The target is a DNA-binding transcriptional regulator of the MarR family from the bacterium Hungatella, and the sequence shown may be one domain of it. MarR proteins typically act as dimers that bind DNA and control nearby genes. Every structure and outcome described here is computed, not measured.

Target sequence: MYESNIIWLLKQLNISLDQYGREEMKDEDITPSQGWVLNYLFSCGEQAKYATDIHAESGISRAAISSILKGLKKGGYIEMRAVSGDDRKKGITLTAKAYRAREMIESVLKRQMERLCSGLSGEELELFTYTLNRMISNIKTDCVKEE

The binder is a nanobody, a single antibody domain that usually meets its target through three loops, CDR1, CDR2 and CDR3. Residues are numbered sequentially along each chain.

Starting binder sequence: QVQLVESGGGSVQAGGSLRLSCAASGNTSRLQTMGWFRQAPGKEREGVAALSRLWFFTYYADSVKGRFTVSLDNAKNTVYLQMNSLKPEDTALYYCAATTRYSQDSEIPEEDVDYWGQGTQVTVSA

This is the structural model for those sequences.
């Protein structure tokens, strides 16, 4: 019986997280999804990255990634350059504006996690994380390779 | 059973740069945070930098902020430490560390480290 509510609860959690993140970033021109993508790009150092890398890392659809990157480029946070004239494969680089916003972006994401996890024990979080990863694996046909 | 293998240590003059690498192999899927510790002669081992694998939150010791950059390649299970503007005080044996425990601030307490590398020596001369 509780299983019938899990999908709806996950949807409501995602909506609530998005609303909280938008309120925390309302004075910035960055959405929560854009913040995550920027944080991923910061973690890559000087390595050239492409939209396909973001898809592989996040599982976010190619259409959604295209929209996120377009917004980041328009906002002046990234540059995208074609590789050897192939318009479909563009390298992504961070701008000075992105680096100036880095500390704020990380701070907002950390506060969001802190709020989400408030009052939960480490044991509860570990079990929830494990269970959620198992559920993700059950739904994806290309899930983690067996040892 | 996770193995951590460091590389990239060596000798450099003050003001120089080095880049350390640490490749993780084995059952790495549960690793939450990877990072670097160091131990200078006659001192206790201290955390230097760390980066969480899913949220990319970073930690830096105050003594290295602005000079060191931690980065991650999840596809290769490899964490890097770019060390710029090196000082003689940075001379130490540098250890890769990994934990399965989640931490909001990505700092890895030494007691929470599940896996250690063998260490790679960094020597900075005046």
């Amino acid at each position: 019986m509780y299983e019938s509510n899990i999908i709806w609860l996950l949807k409501q959690l995602n909506i609530s997280l998005d609303q909280y993140g938008r309120e925390e970033m309302k004075d910035e021109d960055i959405t929560p999804s854009q913040g995550w993508v920027l944080n991923y790009l910061f973690s890559c150092g000087e390595q050239a990255k492409y939209a396909t890398d973001i898809h592989a890392e996040s599982g976010i659809s190619r259409a959604a990634i295209s929209s996120i990157l377009k917004g980041l480029k328009k906002g002046g946070y990234i540059e995208m350059r074609a590789v050897s004239g192939d318009d479909r494969k563009k390298g992504i680089t961070l701008t000075a504006k992105a680096y100036r916003a880095r500390e704020m972006i990380e701070s907002v994401l950390k506060r969001q996690m802190e709020r989400l996890c408030s009052g939960l024990s480490g044991e509860e979080l570990e079990l929830f994380t494990y269970t959620l990863n198992r559920m993700i694996s059950n739904i994806k046909t290309d899930c983690v390779k067996e040892e | 059973q996770v193995q951590l293998v460091e590389s990239g240590g060596g000798s450099v003059q003050a003001g120089g740069s080095l880049r350390l690498s640490c490749a993780a192999s084995g059952n790495t899927s549960r690793l939450q945070t990877m990072g670097w510790f160091r131990q200078a002669p006659g001192k206790e081992r201290e955390g230097v930098a760390a980066l969480s694998r899913l949220w990319f939150f970073t930690y830096y010791a105050d003594s290295v902020k602005g000079r060191f950059t931690v980065s991650l390649d999840n596809a290769k299970n490899t964490v890097y430490l770019q060390m710029n503007s090196l000082k003689p005080e940075d001379t130490a044996l540098y250890y890769c560390a990994a934990t399965t425990r989640y931490s909001q601030d990505s700092e890895i307490p030494e007691e929470d480290v599940d896996y250690w590398g063998q260490g790679t020596q960094v020597t900075v001369s005046a």

The site on the target is mostly helical. One part holds Trp36, Asn39, Tyr40 and Ser43, with Glu57 nearby; another runs from Glu106 through Leu109, Lys110 and Met113 to Glu114 and Cys117. It therefore offers greasy and aromatic surface edged with charge. In the starting model, the binder's CDR2 does most of the work. Its Trp55 packs against target Trp36 and Met113, Phe56 against Trp36, Asn39, Tyr40, Ser43 and Glu57, and Phe57 against Glu106, Leu109 and Lys110. Each variant below is compared with the parent, the best design so far.

The first variant puts serine in place of Leu51 and proline in place of Thr58, both in CDR2. The complex with the target is predicted to be much less stable, so the parent stays. In the parent, Leu51 packs on target Ser43, and the backbone of Thr58 hydrogen-bonds to Glu106. The variant has no reliably modelled placement, so its new contacts cannot be read. Serine's smaller, polar side chain probably gives up greasy contact, but the two replacements are not separated.

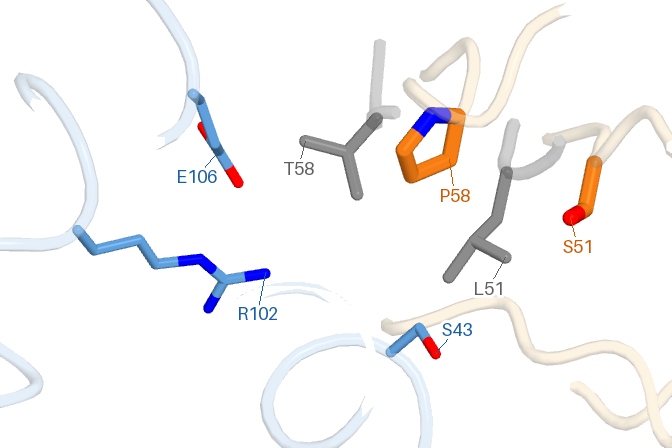
Serine in place of Leu51 and proline in place of Thr58, with target Ser43, Arg102 and Glu106; the old side chains are gray, the new ones orange and the target's residues blue. Dashes in these pictures mark polar contacts in a single prediction; the text follows the consensus of the predictions, so the two can differ.

Next, valine replaces Phe57 in CDR2 and threonine replaces Asp105 in CDR3. Predicted affinity falls far below the parent's, and neither change is kept. Phe57 lies against target Glu106, Leu109 and Lys110, while Asp105 only grazes Lys110. Valine is greasy but much smaller than phenylalanine, so it probably covers less of this surface. The model gives no dependable view of the new contacts.

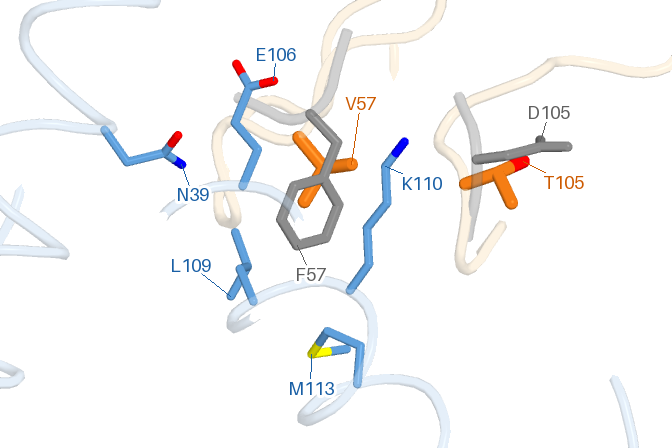
Valine in place of Phe57 and threonine in place of Asp105, with target Asn39, Glu106, Leu109, Lys110 and Met113.

Another variant carries leucine in place of Asn27, leucine in place of Arg30 and serine in place of Phe56. Set against the parent, it is predicted to underperform by a wide margin, and the parent remains. Asn27 has no lasting contact with the target, and Arg30, also in CDR1, packs on target Tyr130. Phe56 has the broadest contact of the three, reaching Trp36, Asn39, Tyr40, Ser43 and Glu57. Serine has no ring to cover that area, a likely part of the loss, though the variant's own pose is uncertain.

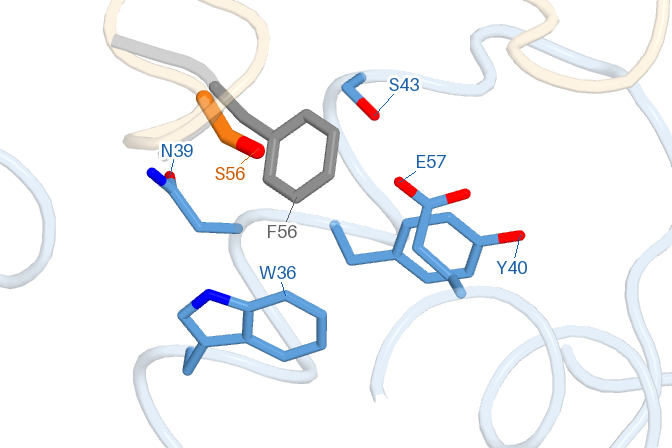
Serine in place of Phe56, laid onto the earlier design's pose, with target Trp36, Asn39, Tyr40, Ser43 and Glu57.

The following variant has leucine in place of Arg30, proline in place of Phe57 and aspartate in place of Gln104. The model expects these changes to destabilize the complex strongly, so they are dropped. Phe57 again faces Glu106, Leu109 and Lys110, and Gln104, in CDR3, packs on target Glu114. Aspartate would bring a negative charge towards that negative glutamate, which may contribute. With three changes and no trustworthy pose, the blame cannot be divided.

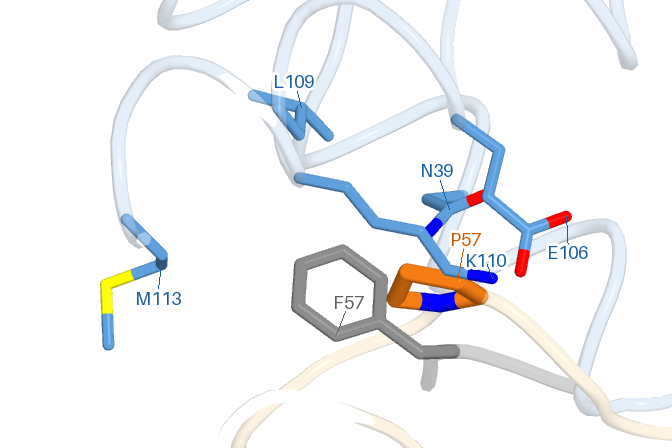
Proline in place of Phe57, laid onto the earlier design's pose, with target Asn39, Glu106, Leu109, Lys110 and Met113.

Now tryptophan replaces Phe56 and asparagine replaces Phe57. If the binder takes on this pair, the complex is predicted to be far less stable than the parent's, which is retained. Tryptophan keeps an aromatic ring at position 56, but it is bulkier than phenylalanine. Asparagine is polar and has no ring to lay against Leu109, which offers a plausible reason for the drop. The pair is untested apart, and its contacts are not resolved with confidence.

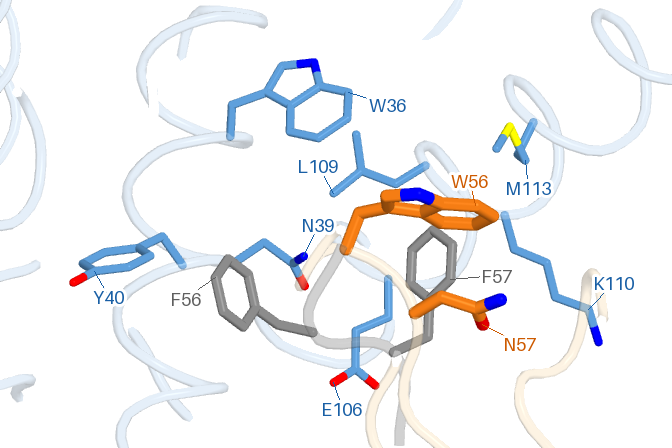
Tryptophan in place of Phe56 and asparagine in place of Phe57, with target Trp36, Asn39, Tyr40, Glu106, Leu109, Lys110 and Met113.

A further variant places isoleucine at Arg30, histidine at Arg53 and valine at Leu54. Predicted affinity goes down, clearly but less drastically than in the variants above, and the parent stands. Arg30 packs on target Tyr130, whereas Arg53 and Leu54 make only marginal contact, with Glu57 and Trp36 respectively. Losing arginine's positive charge near negative Glu57 may cost a little. No firm pose supports a finer reading.

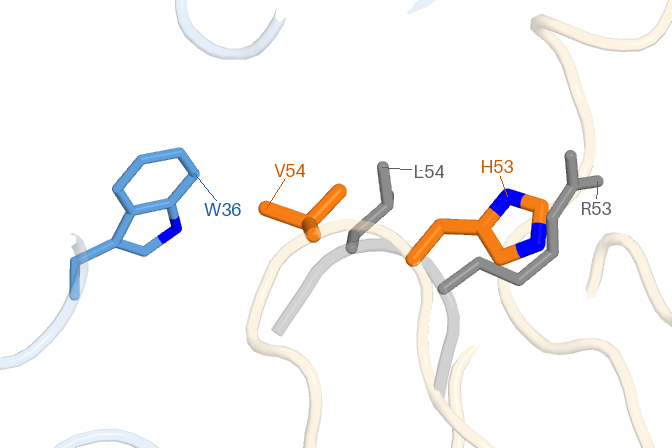
Valine in place of Leu54 and histidine in place of Arg53, with target Trp36.

The next set is aspartate in place of Asn27, proline in place of Leu51 and lysine in place of Phe56. Its predicted status against the parent is a large loss of affinity, and nothing is carried forward. Asn27 has no steady partner on the target, Leu51 sits on Ser43, and Phe56 spans the patch from Trp36 to Glu57. Lysine could in principle attract Glu57, but it lacks the aromatic surface for Trp36 and Tyr40, which may matter more. The modelled pose is too uncertain to check.

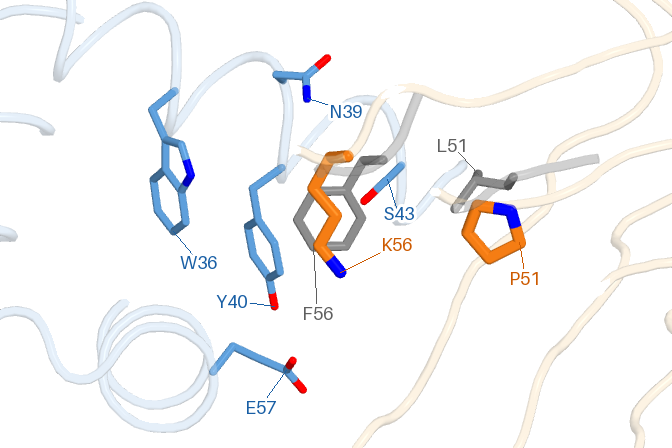
Lysine in place of Phe56 and proline in place of Leu51, with target Trp36, Asn39, Tyr40, Ser43 and Glu57.

Asparagine in place of Arg30, arginine in place of Leu51 and isoleucine in place of Thr58 come together in the variant that follows. It is predicted to fall well short of the parent, which is kept. Leu51 touches Ser43, and Thr58 meets Glu106 through its backbone. A long, charged arginine is probably a poor substitute for compact, greasy leucine. Whether the Thr58 backbone bond survives is unclear, because the new arrangement is not modelled with confidence.

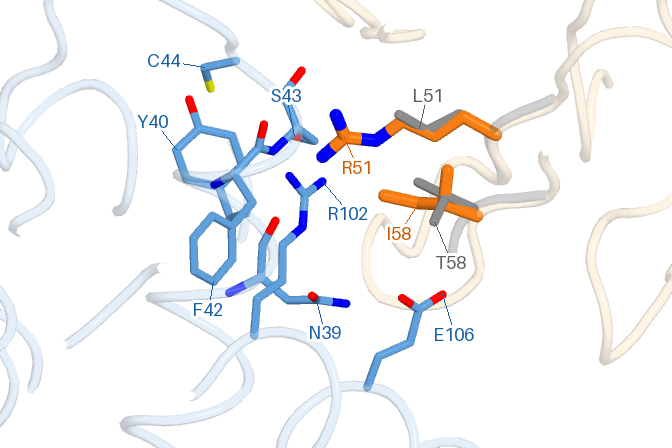
Arginine in place of Leu51 and isoleucine in place of Thr58, laid onto the earlier design's pose, with target Asn39, Tyr40, Phe42, Ser43, Cys44, Arg102 and Glu106.

In the next variant, glycine replaces Arg30, valine replaces Leu51 and tryptophan replaces Tyr102. The outcome is a complex predicted to be greatly destabilized, and the parent is unchanged. Tyr102, in CDR3, packs on target Met113. Tryptophan is also aromatic but larger, so fit could be a problem there; glycine, meanwhile, removes the whole side chain that met Tyr130. Without a clear pose, no single change can be held responsible.

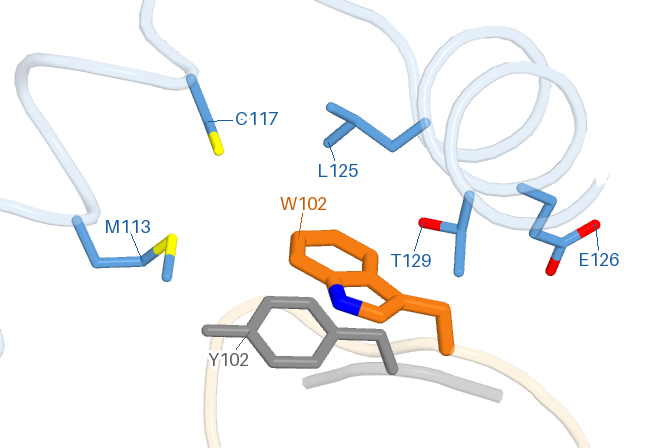
Tryptophan in place of Tyr102, with target Met113, Cys117, Leu125, Glu126 and Thr129.

Histidine in place of Gln32, tyrosine in place of Trp55 and glutamate in place of Asp112 form the next variant. It is predicted to outperform the parent, so all three changes are carried forward. Positions 32 and 112 have no steady target contact before or after. Tyr55 still packs on Trp36 and Met113 and keeps its backbone hydrogen bond to Asn39, plausibly because it remains aromatic. Around it, Phe57 gains Trp36 while Phe56 loses it, the backbone of Leu72 hydrogen-bonds to Gln47, and Asp73 packs on Gln47.

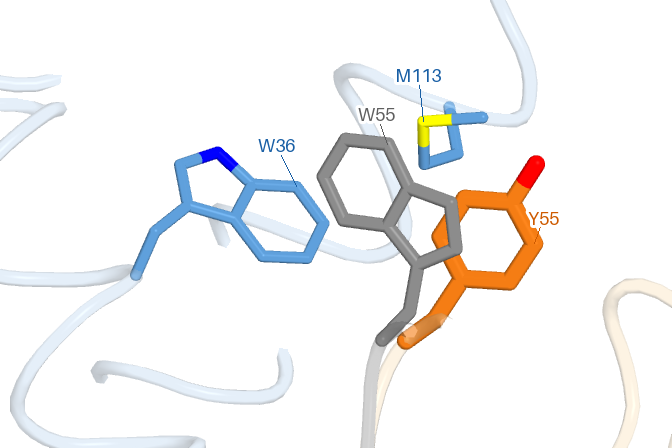
Tyrosine in place of Trp55, with target Trp36 and Met113.

From this new parent, isoleucine replaces Leu31, asparagine replaces Ser52 and serine replaces Asp105. Predicted affinity improves again, and the three replacements become part of the parent. None of these positions has a steady contact with the target, either before or after, and no contact elsewhere is seen to change. The contacts therefore do not explain the gain.

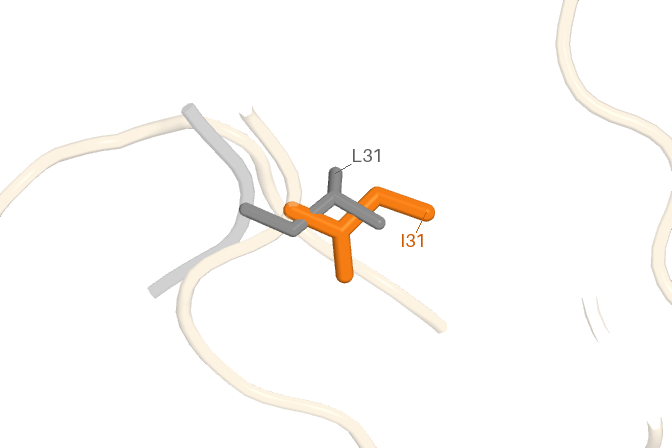
Isoleucine in place of Leu31, with no target residue close enough to be drawn.

The next variant has tyrosine in place of Phe56 and isoleucine in place of Gln104. The complex is predicted to be more stable than the parent's, and both changes are kept. Tyr56 still packs on Asn39, Tyr40, Ser43 and Glu57, and adds a hydrogen bond to Glu57. Position 104 keeps Met113 but exchanges Cys117 for Glu114. A tyrosine that retains the ring and adds a polar group suits this mixed patch, though the share owed to Ile104 is unknown.

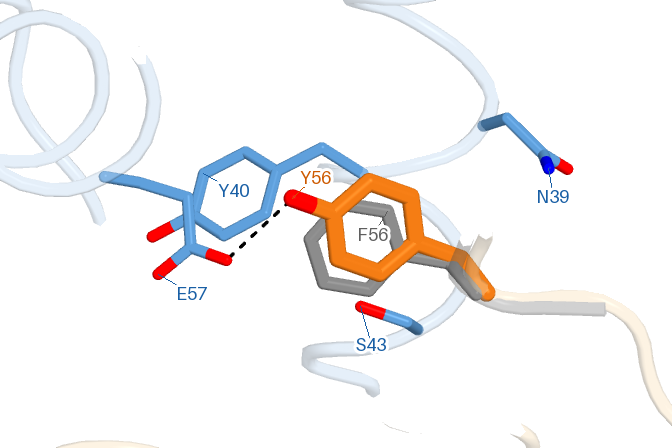
Tyrosine in place of Phe56, with target Asn39, Tyr40, Ser43 and Glu57.

Serine in place of His32 and isoleucine in place of Leu51 are then combined. Measured against the parent, this variant is predicted to do far worse, and it is set aside. His32 only brushes Glu126, and Ser32 loses even that. Ile51 is as greasy as leucine but branches differently, and its contact with Ser43 shrinks to a graze. Phe57 lets go of Trp36, and both Gln47 contacts, from Leu72 and Asp73, disappear. New contacts arise from Leu54 and Tyr56 to Trp36 and from Thr100 to Glu126, yet they evidently do not compensate in the prediction.

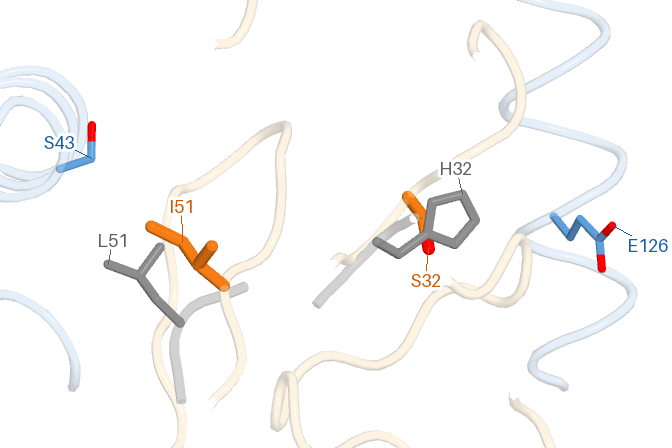
Isoleucine in place of Leu51 and serine in place of His32, with target Ser43 and Glu126.

Another pair puts arginine in place of Tyr55 and leucine in place of Tyr56. Under these changes, predicted affinity drops steeply, and the parent holds. Tyr55 packs on Trp36 and Met113, and Tyr56 on the patch around Tyr40 with its hydrogen bond to Glu57. Both rings vanish at once, and leucine cannot form a side-chain hydrogen bond to Glu57, so a loss is unsurprising. The new pose is not dependable.

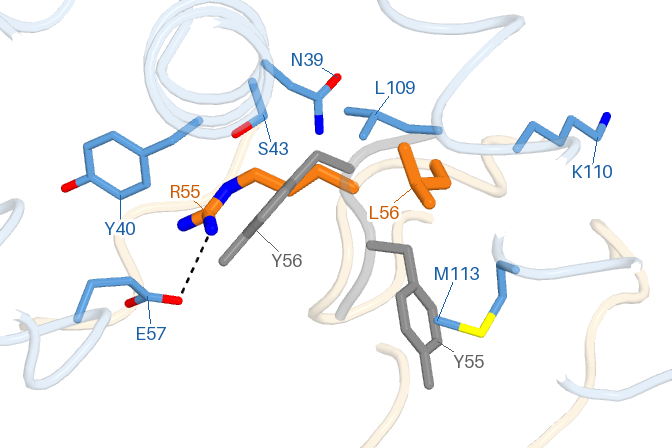
Leucine in place of Tyr56 and arginine in place of Tyr55, with target Asn39, Tyr40, Ser43, Glu57, Leu109, Lys110 and Met113.

Phenylalanine in place of Tyr56, valine in place of Thr99 and glycine in place of Ile104 make up the next variant. The model predicts a far weaker complex than the parent's, and none of the three is adopted. Phe56 regains Trp36 and keeps its other packing, but loses the hydrogen bond to Glu57. Gly104, with no side chain to pack, leaves Met113 and merely grazes Glu114. Phe57 also loses Trp36 and Glu106, and Tyr102 loses its hydrogen bond to Thr129. Position 99 has no steady contact either way.

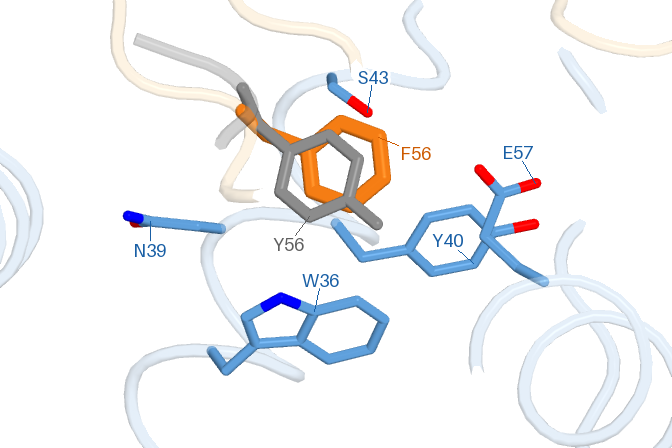
Phenylalanine in place of Tyr56, with target Trp36, Asn39, Tyr40, Ser43 and Glu57.

The overall best is the variant that brought in Tyr56 and Ile104 on top of the six replacements kept before it. It is predicted to be far better than the starting design, with a confidently modelled interface.

Final binder sequence: QVQLVESGGGSVQAGGSLRLSCAASGNTSRIHTMGWFRQAPGKEREGVAALNRLYYFTYYADSVKGRFTVSLDNAKNTVYLQMNSLKPEDTALYYCAATTRYSISSEIPEEEVDYWGQGTQVTVSA

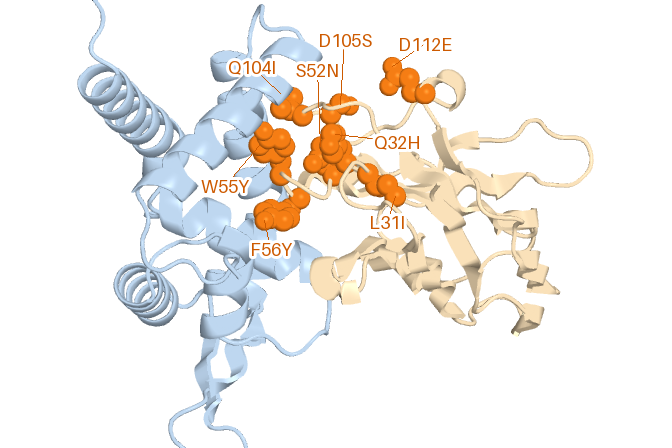
The whole final complex, with the target in pale blue, the binder in pale orange and the side chains that differ from the start as orange spheres.

Taken together, the predictions favor a binder that presents a row of aromatic side chains from CDR2. Position 55 suits an aromatic residue against Trp36 and Met113: tryptophan and tyrosine both make these contacts, while arginine appears in a failed pair. Position 56 seems to want a ring plus a polar group that can reach Glu57, as tyrosine provides. Serine, lysine, leucine and tryptophan there all belong to losing combinations, as does the return to phenylalanine. Position 57 favors phenylalanine, which in the final model spans Trp36, Glu106, Leu109, Lys110 and Met113; valine, proline and asparagine all occur in large losses.

Beside this row, Leu51 is best left alone, since every replacement tried, even valine or isoleucine, comes with a large predicted loss. Thr58 is also worth keeping for its hydrogen bonds to Glu106. In CDR3, a greasy side chain such as isoleucine at 104 suits Met113 and Glu114, while aspartate and glycine are doubtful choices, and Tyr102 is best kept for its contacts with Leu125, Glu126 and Thr129. Most of these replacements were tried in company, so each lesson about a single position is a lead to test, not a settled rule.